The surface this antibody Fv covers on the DsrE protein from Aquificota is mostly helical, a hydrophobic patch bordered by charged side chains and a few loop residues. All structures and outcomes here are computed predictions, with no experimental check.

Target: MAKKKVVSIIKSNPFGWKTFEALRQAVGMALDHQVSVVFMRDGVFALTNWNPNLIGVPSFDKSIEALGMLNARIIVNKECLGDRGITKLKDFGVEIEILSKNEICQIINEAEVVITW

Starting design: VH: QVQLQQSGPRLVRPSQTLSLTCAISGDSVDRNGALWSWIRQSPSRGLEWLGRTYYADKWNNDYAVSVKSRITVNPDTSRNQFTLQLNSVTPEDTALYYCARSEYTMDSPLPWLFDYWGQGTLVTVSS VL: QSALTQPASVSGSPGQSITISCTGTSSDVMKSDAVNWYQQHPDKAPKVLLYEVSKRASGVSSRFSGSKSGNTASLTISGLQAEDQADYHCSSRLSEKDVVFGGGTKLTVL

A model of the two together, with the target as the first chain:
């Protein structure tokens, strides 16, 4: 199987099913591909310190940890954090890259597959 | 069916290197998502995780703090196996040594659930 | 010396229910639901009994159940049978790069 560069963009807020399913799919793809997960717009709230279980959504912790262990990149847009007043991210125990719009555009341009959520 | 078959010497002198091998059948040591651990068991300390190796774009190792300065875990893809080397052993390293697997999957990212174990090798460190 | 404390032994008669505890020595241990239980018969390797606190491994009887409250996980065996006589080990994730086992509990079936 040919290894591909995949970018998964999470734009939707985390208070529904999309964020968890996007992360679950990203773990599955990271078993065979080079995966970057990019949080932007309201998707950035997924990385703040709140409890998804309170609204019936599974925790993101296992998927985010698995992504880090599988050497997937976990990226959040710097401007989207600033626009929303987010100054602190939850500590998931894995590297989260805070990148500018321009840096994220470079990553998307290099991708063979782009998926949005 | 996954099986883990251990081999290696059962008696090691103090200050020498303990070396054990775990041969894998029914799985591949370099499979993305599989993690390959060494765990030992003694009456005084119970089960003790020592370290692991796994492939994710490159070979990765994690080692328990208690042995980090003395341990190496290496894969061997050509023989589909992985090894433990524990340097500078003392009688306190006398234990029953196991190899074990854990894995990430899309539905079950359980890196600390050891689902397959080798048969165990009792290693005595004595002069 | 382990960060997880288990009783050294427990006993029960056939048909009874017993509970084995697994308690973290600090508030930082047992924070996640990555708590597993293993059963080990004499001269055999451990095998998975429960994972993620309460989920049973394939083929494990519903007589085995698990729970966690605060810093303590519990394994409960109902309808105790002679073949349940074994050592029982808990484990907990310490970090993404480390795991700890309890000291083990020997269950004797009277």
């Amino acid at each position: 199987m040919a290894k591909k560069k995949v970018v998964s963009i999470i734009k939707s807020n985390p208070f529904g099913w999309k964020t968890f399913e996007a992360l679950r799919q990203a773990v599955g793809m990271a078993l065979d591909h080079q995966v970057s997960v990019v949080f932007m717009r309201d998707g950035v709230f997924a990385l703040t310190n709140w409890n998804p279980n309170l609204i019936g959504v599974p925790s993101f912790d296992k998927s985010i940890e698995a992504l880090g262990m599988l050497n997937a990149r976990i990226i959040v847009n710097k401007e989207c954090l600033g626009d929303r007043g987010i100054t602190k991210l939850k500590d998931f125990g894995v590297e989260i890259e805070i990148l500018s719009k321009n840096e994220i555009c470079q990553i998307i341009n290099e991708a063979e597959v782009v998926i949005t959520w | 069916q996954v099986q883990l078959q251990q081999s290696g010497p059962r008696l090691v002198r103090p200050s020498q290197t303990l070396s054990l091998t775990c041969a894998i059948s029914g799985d591949s040591v370099d499979r993305n998502g599989a993690l390959w651990s060494w765990i030992r068991q003694s009456p005084s300390r119970g089960l003790e995780w020592l370290g692991r190796t796994y492939y994710a774009d490159k070979w990765n190792n994690d080692y328990a703090v208690s042995v980090k300065s003395r341990i190496t875990v290496n894969p061997d893809t050509s023989r589909n196996q992985f090894t433990l080397q524990l340097n500078s052993v003392t009688p306190e390293d006398t234990a029953l040594y196991y190899c074990a697997r854990s894995e990430y999957t899309m539905d079950s990212p359980l890196p600390w659930l050891f689902d397959y174990w080798g048969q165990g090798t009792l290693v005595t460190v004595s002069s | 010396q382990s960060a997880l404390t288990q009783p050294a032994s427990v006993s029960g008669s056939p048909g009874q229910s017993i509970t084995i505890s697994c308690t973290g020595t600090s508030s930082d241990v047992m924070k996640s639901d990555a708590v597993n239980w293993y059963q080990q018969h004499p001269d055999k390797a451990p095998k998975v009994l429960l994972y993620e606190v309460s989920k049973r491994a394939s083929g494990v009887s519903s007589r085995f159940s698990g729970s966690k409250s605060g810093n303590t996980a519990s394994l409960t065996i109902s309808g105790l049978q002679a073949e349940d006589q074994a050592d029982y080990h808990c484990s907990s994730r310490l970090s993404e790069k480390d795991v700890v086992f309890g000291g083990g509990t020997k269950l004797t079936v009277l």

Numbering runs sequentially along each chain rather than by an antibody scheme. At the start, heavy-chain Tyr54, Ala56 and Tyr104 cover the target's Ala66, Met69 and Leu70. Around them, heavy-chain Asp57 and Asp107 form salt bridges with target Lys3 and Arg24, as do light-chain Glu52 and Arg93 with target Lys62 and Glu65.

The first trial takes light-chain Glu96 to Ile, and the predicted verdict is improved binding. In CDR-L3, the glutamate lies against target Glu65 and Gly93; the isoleucine keeps Glu65 and trades Gly93 for Met69. Removing an acid from beside another acid probably helps, as may the new nonpolar contact. This becomes the running best.

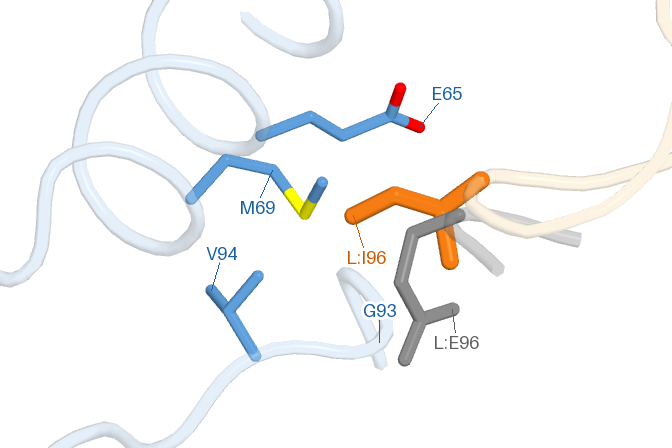
Light-chain Glu96 to Ile, with the old side chain gray, the new one orange, and target Glu65, Met69, Gly93 and Val94 blue. In every panel, a dashed line is a polar contact in that particular model; the description keeps to bonds found in a majority of the models.

With heavy-chain Ala56 to Ile, predicted affinity stays about level with the running best. This CDR-H2 alanine touches target Leu70, while isoleucine also reaches Met69 and makes a backbone hydrogen bond to Asn71. The extra contact brings no clear benefit, so alanine stays.

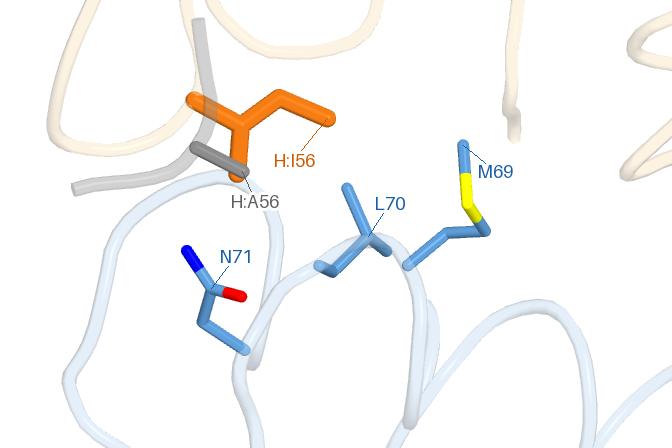
Heavy-chain Ala56 to Ile, beside target Met69, Leu70 and Asn71.

Once heavy-chain Tyr104 to Phe is made, the binder is expected to grip about as tightly as the running best. Both rings rest on target Ala66, Met69 and Leu70, suggesting that the hydroxyl contributes little at this CDR-H3 position. Tyrosine is retained.

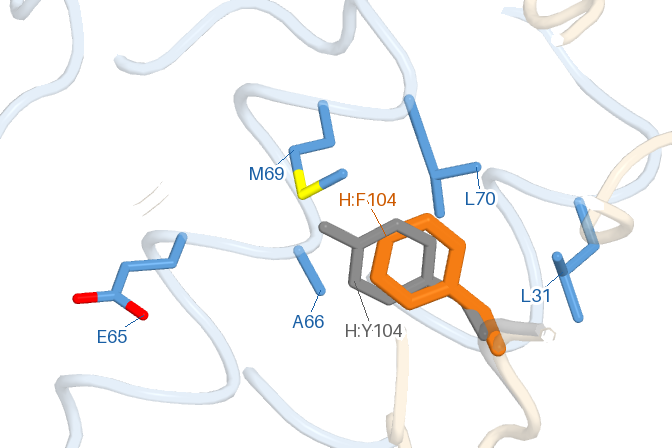
Heavy-chain Tyr104 to Phe, with target Ala66, Met69 and Leu70.

When heavy-chain Arg52 to Lys is introduced, predicted binding is greatly weakened. The CDR-H2 arginine only grazes target Met69, yet with lysine the binder cannot be placed reliably. The contacts do not explain this, though keeping the charge is evidently insufficient. The mutation is dropped.

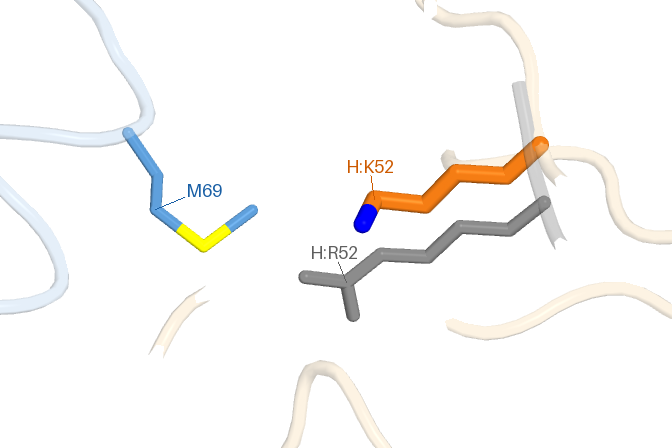
Heavy-chain Arg52 to Lys, near target Met69.

The computed effect of heavy-chain Thr105 to Leu is a large reduction in target engagement. The threonine, in CDR-H3, just brushes target Val27 and Leu31, and the leucine variant has no dependable docked structure. Perhaps the loop needs a small or beta-branched residue to hold its shape. Threonine stays.

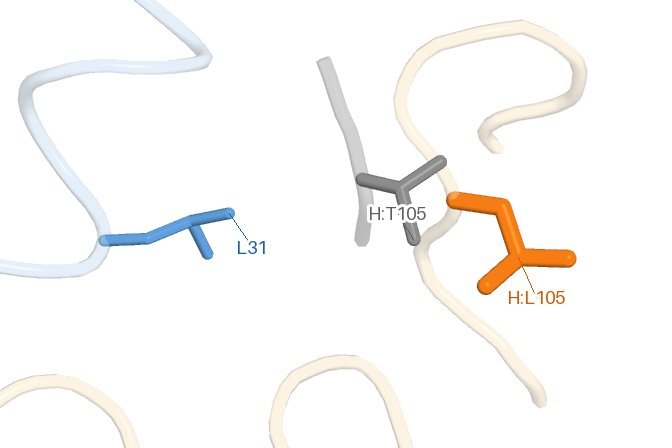
Heavy-chain Thr105 to Leu, near target Leu31.

For light-chain Arg93 to Lys, the predicted verdict is better binding. Either side chain reaches from CDR-L3 to form a salt bridge with target Glu65, so the contacts show no obvious cause; lysine may simply fit that pairing more comfortably. It joins light-chain Ile96 in the running best.

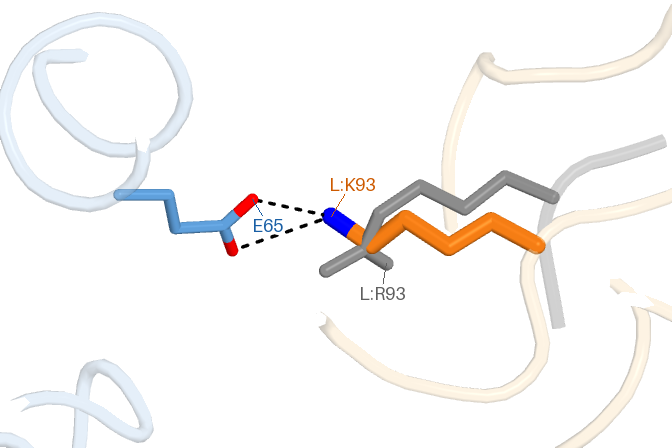
Light-chain Arg93 to Lys, with target Glu65.

With heavy-chain Ala56 to Leu, modelled affinity falls far below the running best. Alanine sits against target Leu70, whereas the leucine variant settles into no convincing arrangement on the target. Isoleucine, of the same size, is tolerated in the earlier background, so the trouble may be shape rather than bulk alone. Alanine remains.

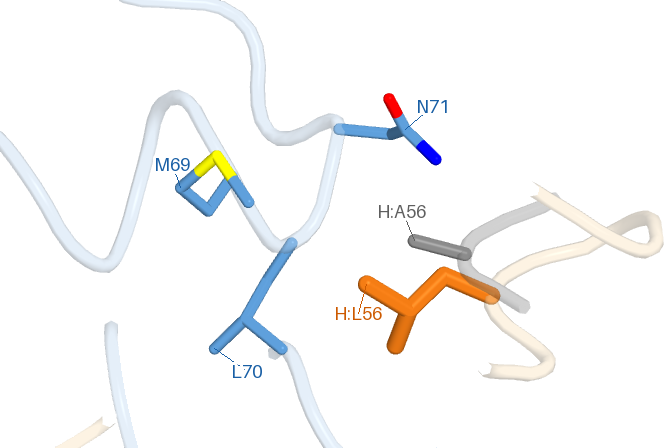
Heavy-chain Ala56 to Leu, beside target Met69, Leu70 and Asn71.

Once light-chain Ile96 to Arg is made, the binder is expected to hold the target far more loosely than the running best does. Arginine remains against target Glu65, touches Val94 and hydrogen-bonds to the Gly93 backbone, but gives up Met69. Heavy-chain Pro109 also leaves target Lys62. Since both an acid and a base fare worse than isoleucine, nonpolar contact with Met69 seems to be what counts. Isoleucine is kept.

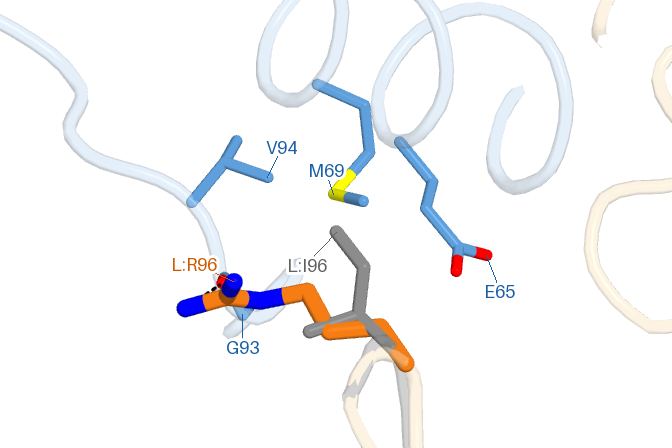
Light-chain Ile96 to Arg, with target Glu65, Met69, Gly93 and Val94.

When heavy-chain Tyr104 to Ile goes into the running best, predicted binding is greatly improved. In this background the tyrosine covers target Ala66 and Met69, and isoleucine adds Leu70. Heavy-chain Pro111 also meets target Met69, and light-chain Glu52 packs against target Lys62, although light-chain Lys55 brings a like charge near that lysine. A compact aliphatic side chain probably lets the surfaces settle closer than either aromatic ring allows. The mutation is carried forward.

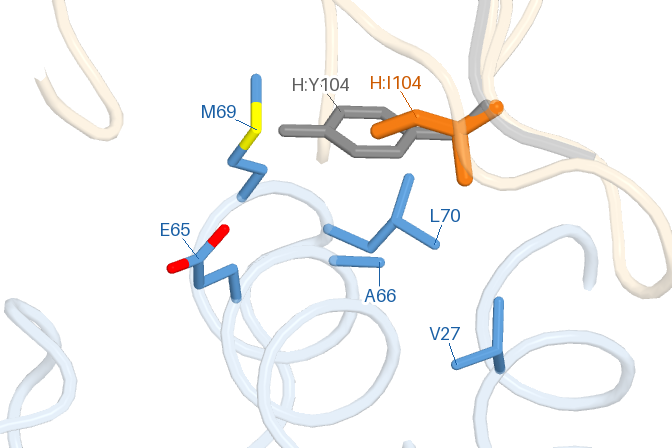
Heavy-chain Tyr104 to Ile, with target Val27, Glu65, Ala66, Met69 and Leu70.

Heavy-chain Ala56 to Leu comes up again, now alongside heavy-chain Ile104, and computed engagement is reduced relative to the running best. Leucine touches target Leu70 just as alanine does, but heavy-chain Asn32, Tyr54 and Asp57 lose their packing against target Leu31, Met69 and Asn71, respectively. The larger side chain seems to lift its neighbours off the surface, and it is set aside.

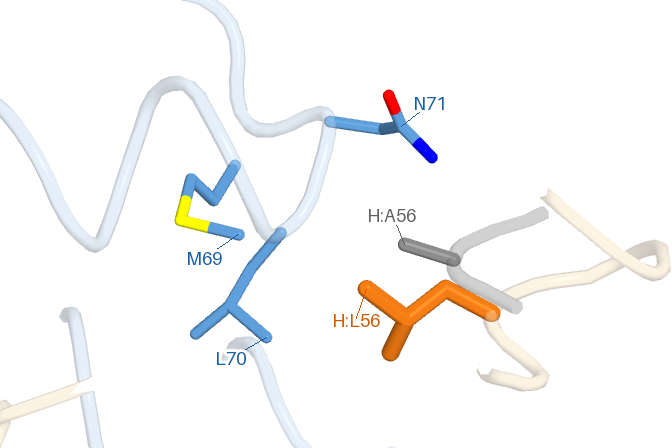
Heavy-chain Ala56 to Leu, with target Met69, Leu70 and Asn71.

The predicted verdict on heavy-chain Met106 to Glu is essentially unchanged binding. Both CDR-H3 side chains lie on target Arg24 and Gly28, and the glutamate gains no salt bridge with the arginine. At target Lys62, light-chain Glu52 loses its packing while light-chain Lys55 draws away, changes that may offset each other. Methionine stays.

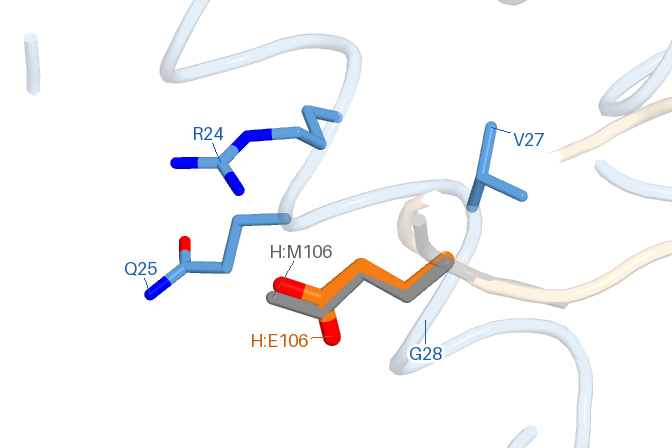
Heavy-chain Met106 to Glu, with target Arg24, Gln25, Val27 and Gly28.

With heavy-chain Asp57 to Ser, the modelled affinity of the running best is retained. The CDR-H2 aspartate forms a salt bridge with target Lys3 and leans on Asn71; serine makes only a hydrogen bond to Lys3, and heavy-chain Ile104 loses touch with target Ala66. A neutral polar partner appears sufficient for Lys3, but with nothing gained the aspartate is kept.

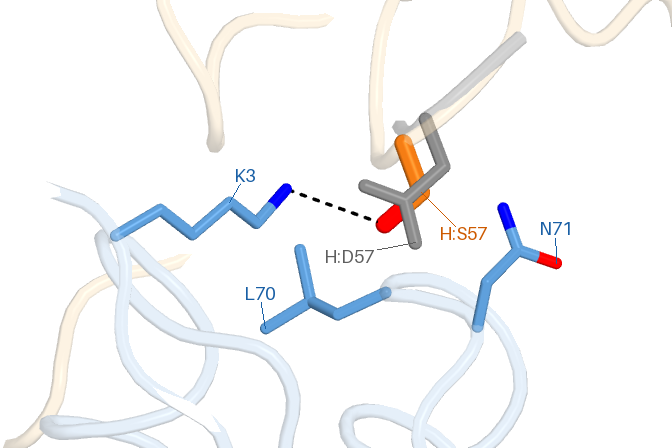
Heavy-chain Asp57 to Ser, with target Lys3, Leu70 and Asn71.

After heavy-chain Arg52 to Gly, the binder is expected to grip more loosely than the running best. The glancing contact with target Met69 disappears and heavy-chain Asp57 slips off target Asn71, though heavy-chain Tyr54 gains a hydrogen bond to the Met69 backbone. Taken with the lysine result, this suggests the arginine supports the binder's own loops more than it holds the target. It stays in place.

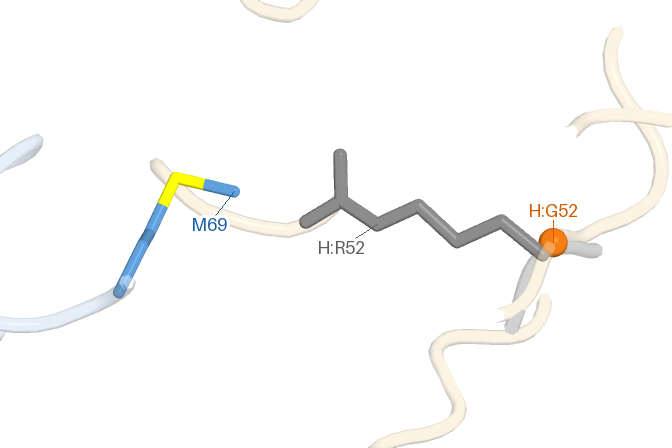
Heavy-chain Arg52 to Gly, near target Met69.

When heavy-chain Ala56 to Phe is introduced, predicted binding is weakened. Phenylalanine keeps target Leu70, adding Met69 and a backbone hydrogen bond to Asn71, much as isoleucine does at this position. Here, however, heavy-chain Asn32, Asp57 and Ile104 stop packing against target Leu31, Asn71 and Leu70, respectively. The ring probably costs its neighbours more than it gains, and alanine is retained.

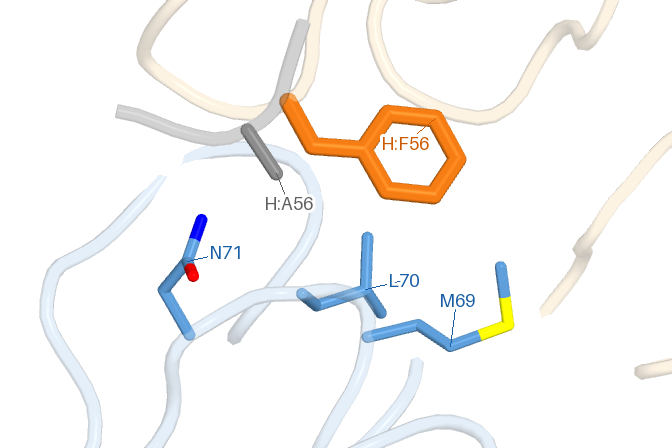
Heavy-chain Ala56 to Phe, beside target Met69, Leu70 and Asn71.

Light-chain Glu52 to Asp leaves computed engagement comparable to the running best. The CDR-L2 glutamate both packs against target Lys62 and forms a salt bridge with it, while the shorter aspartate keeps just the bridge. Charge seems to matter more than length here, and glutamate stays.

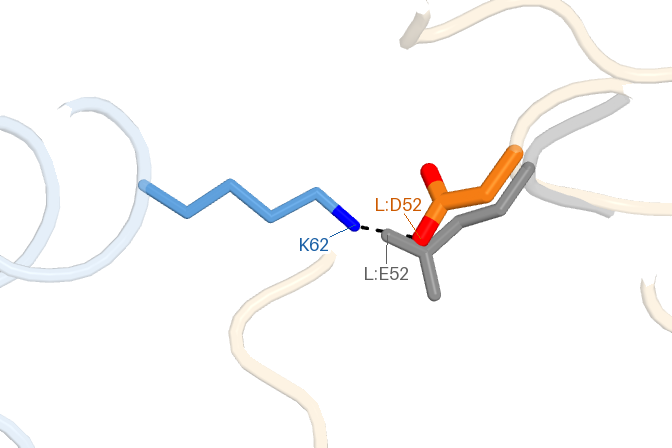
Light-chain Glu52 to Asp, with target Lys62.

The best design overall combines light-chain Glu96 to Ile, light-chain Arg93 to Lys and heavy-chain Tyr104 to Ile. It is predicted to bind far better than the start, and its interface is modelled with confidence.

Final design: VH: QVQLQQSGPRLVRPSQTLSLTCAISGDSVDRNGALWSWIRQSPSRGLEWLGRTYYADKWNNDYAVSVKSRITVNPDTSRNQFTLQLNSVTPEDTALYYCARSEITMDSPLPWLFDYWGQGTLVTVSS VL: QSALTQPASVSGSPGQSITISCTGTSSDVMKSDAVNWYQQHPDKAPKVLLYEVSKRASGVSSRFSGSKSGNTASLTISGLQAEDQADYHCSSKLSIKDVVFGGGTKLTVL

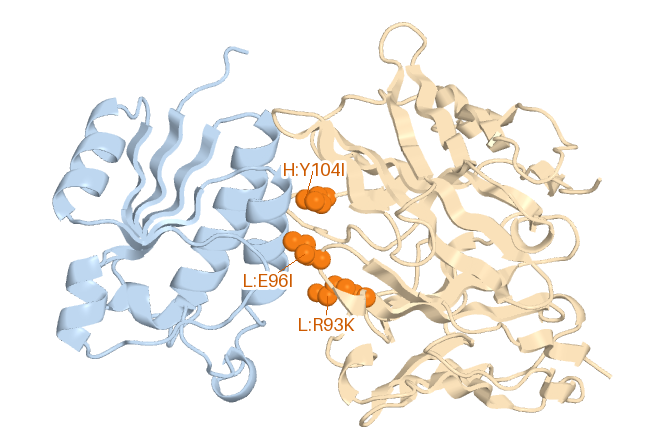
The final complex, with the target pale blue, the binder pale orange, and the side chains that differ from the start as orange spheres.

The predictions favor close nonpolar cover over target Ala66, Met69 and Leu70. Isoleucine does best of the residues tried at heavy-chain 104 and light-chain 96, with heavy-chain Tyr54, Ala56 and Pro111 completing the patch. Around it, the favored design pairs complementary charges: lysine at light-chain 93 for target Glu65, either acid at light-chain 52 for target Lys62, and heavy-chain Asp107, never varied, for target Arg24. There is some freedom at heavy-chain 57, which accepts Asp or Ser, and at heavy-chain 106, which accepts Met or Glu.

The predictions disfavor a charged residue at light-chain 96 and leucine or phenylalanine at heavy-chain 56, where alanine suffices and isoleucine is merely tolerated. They also favor leaving heavy-chain Arg52 and Thr105 alone: both hardly touch the target, yet every replacement tried lowers predicted binding.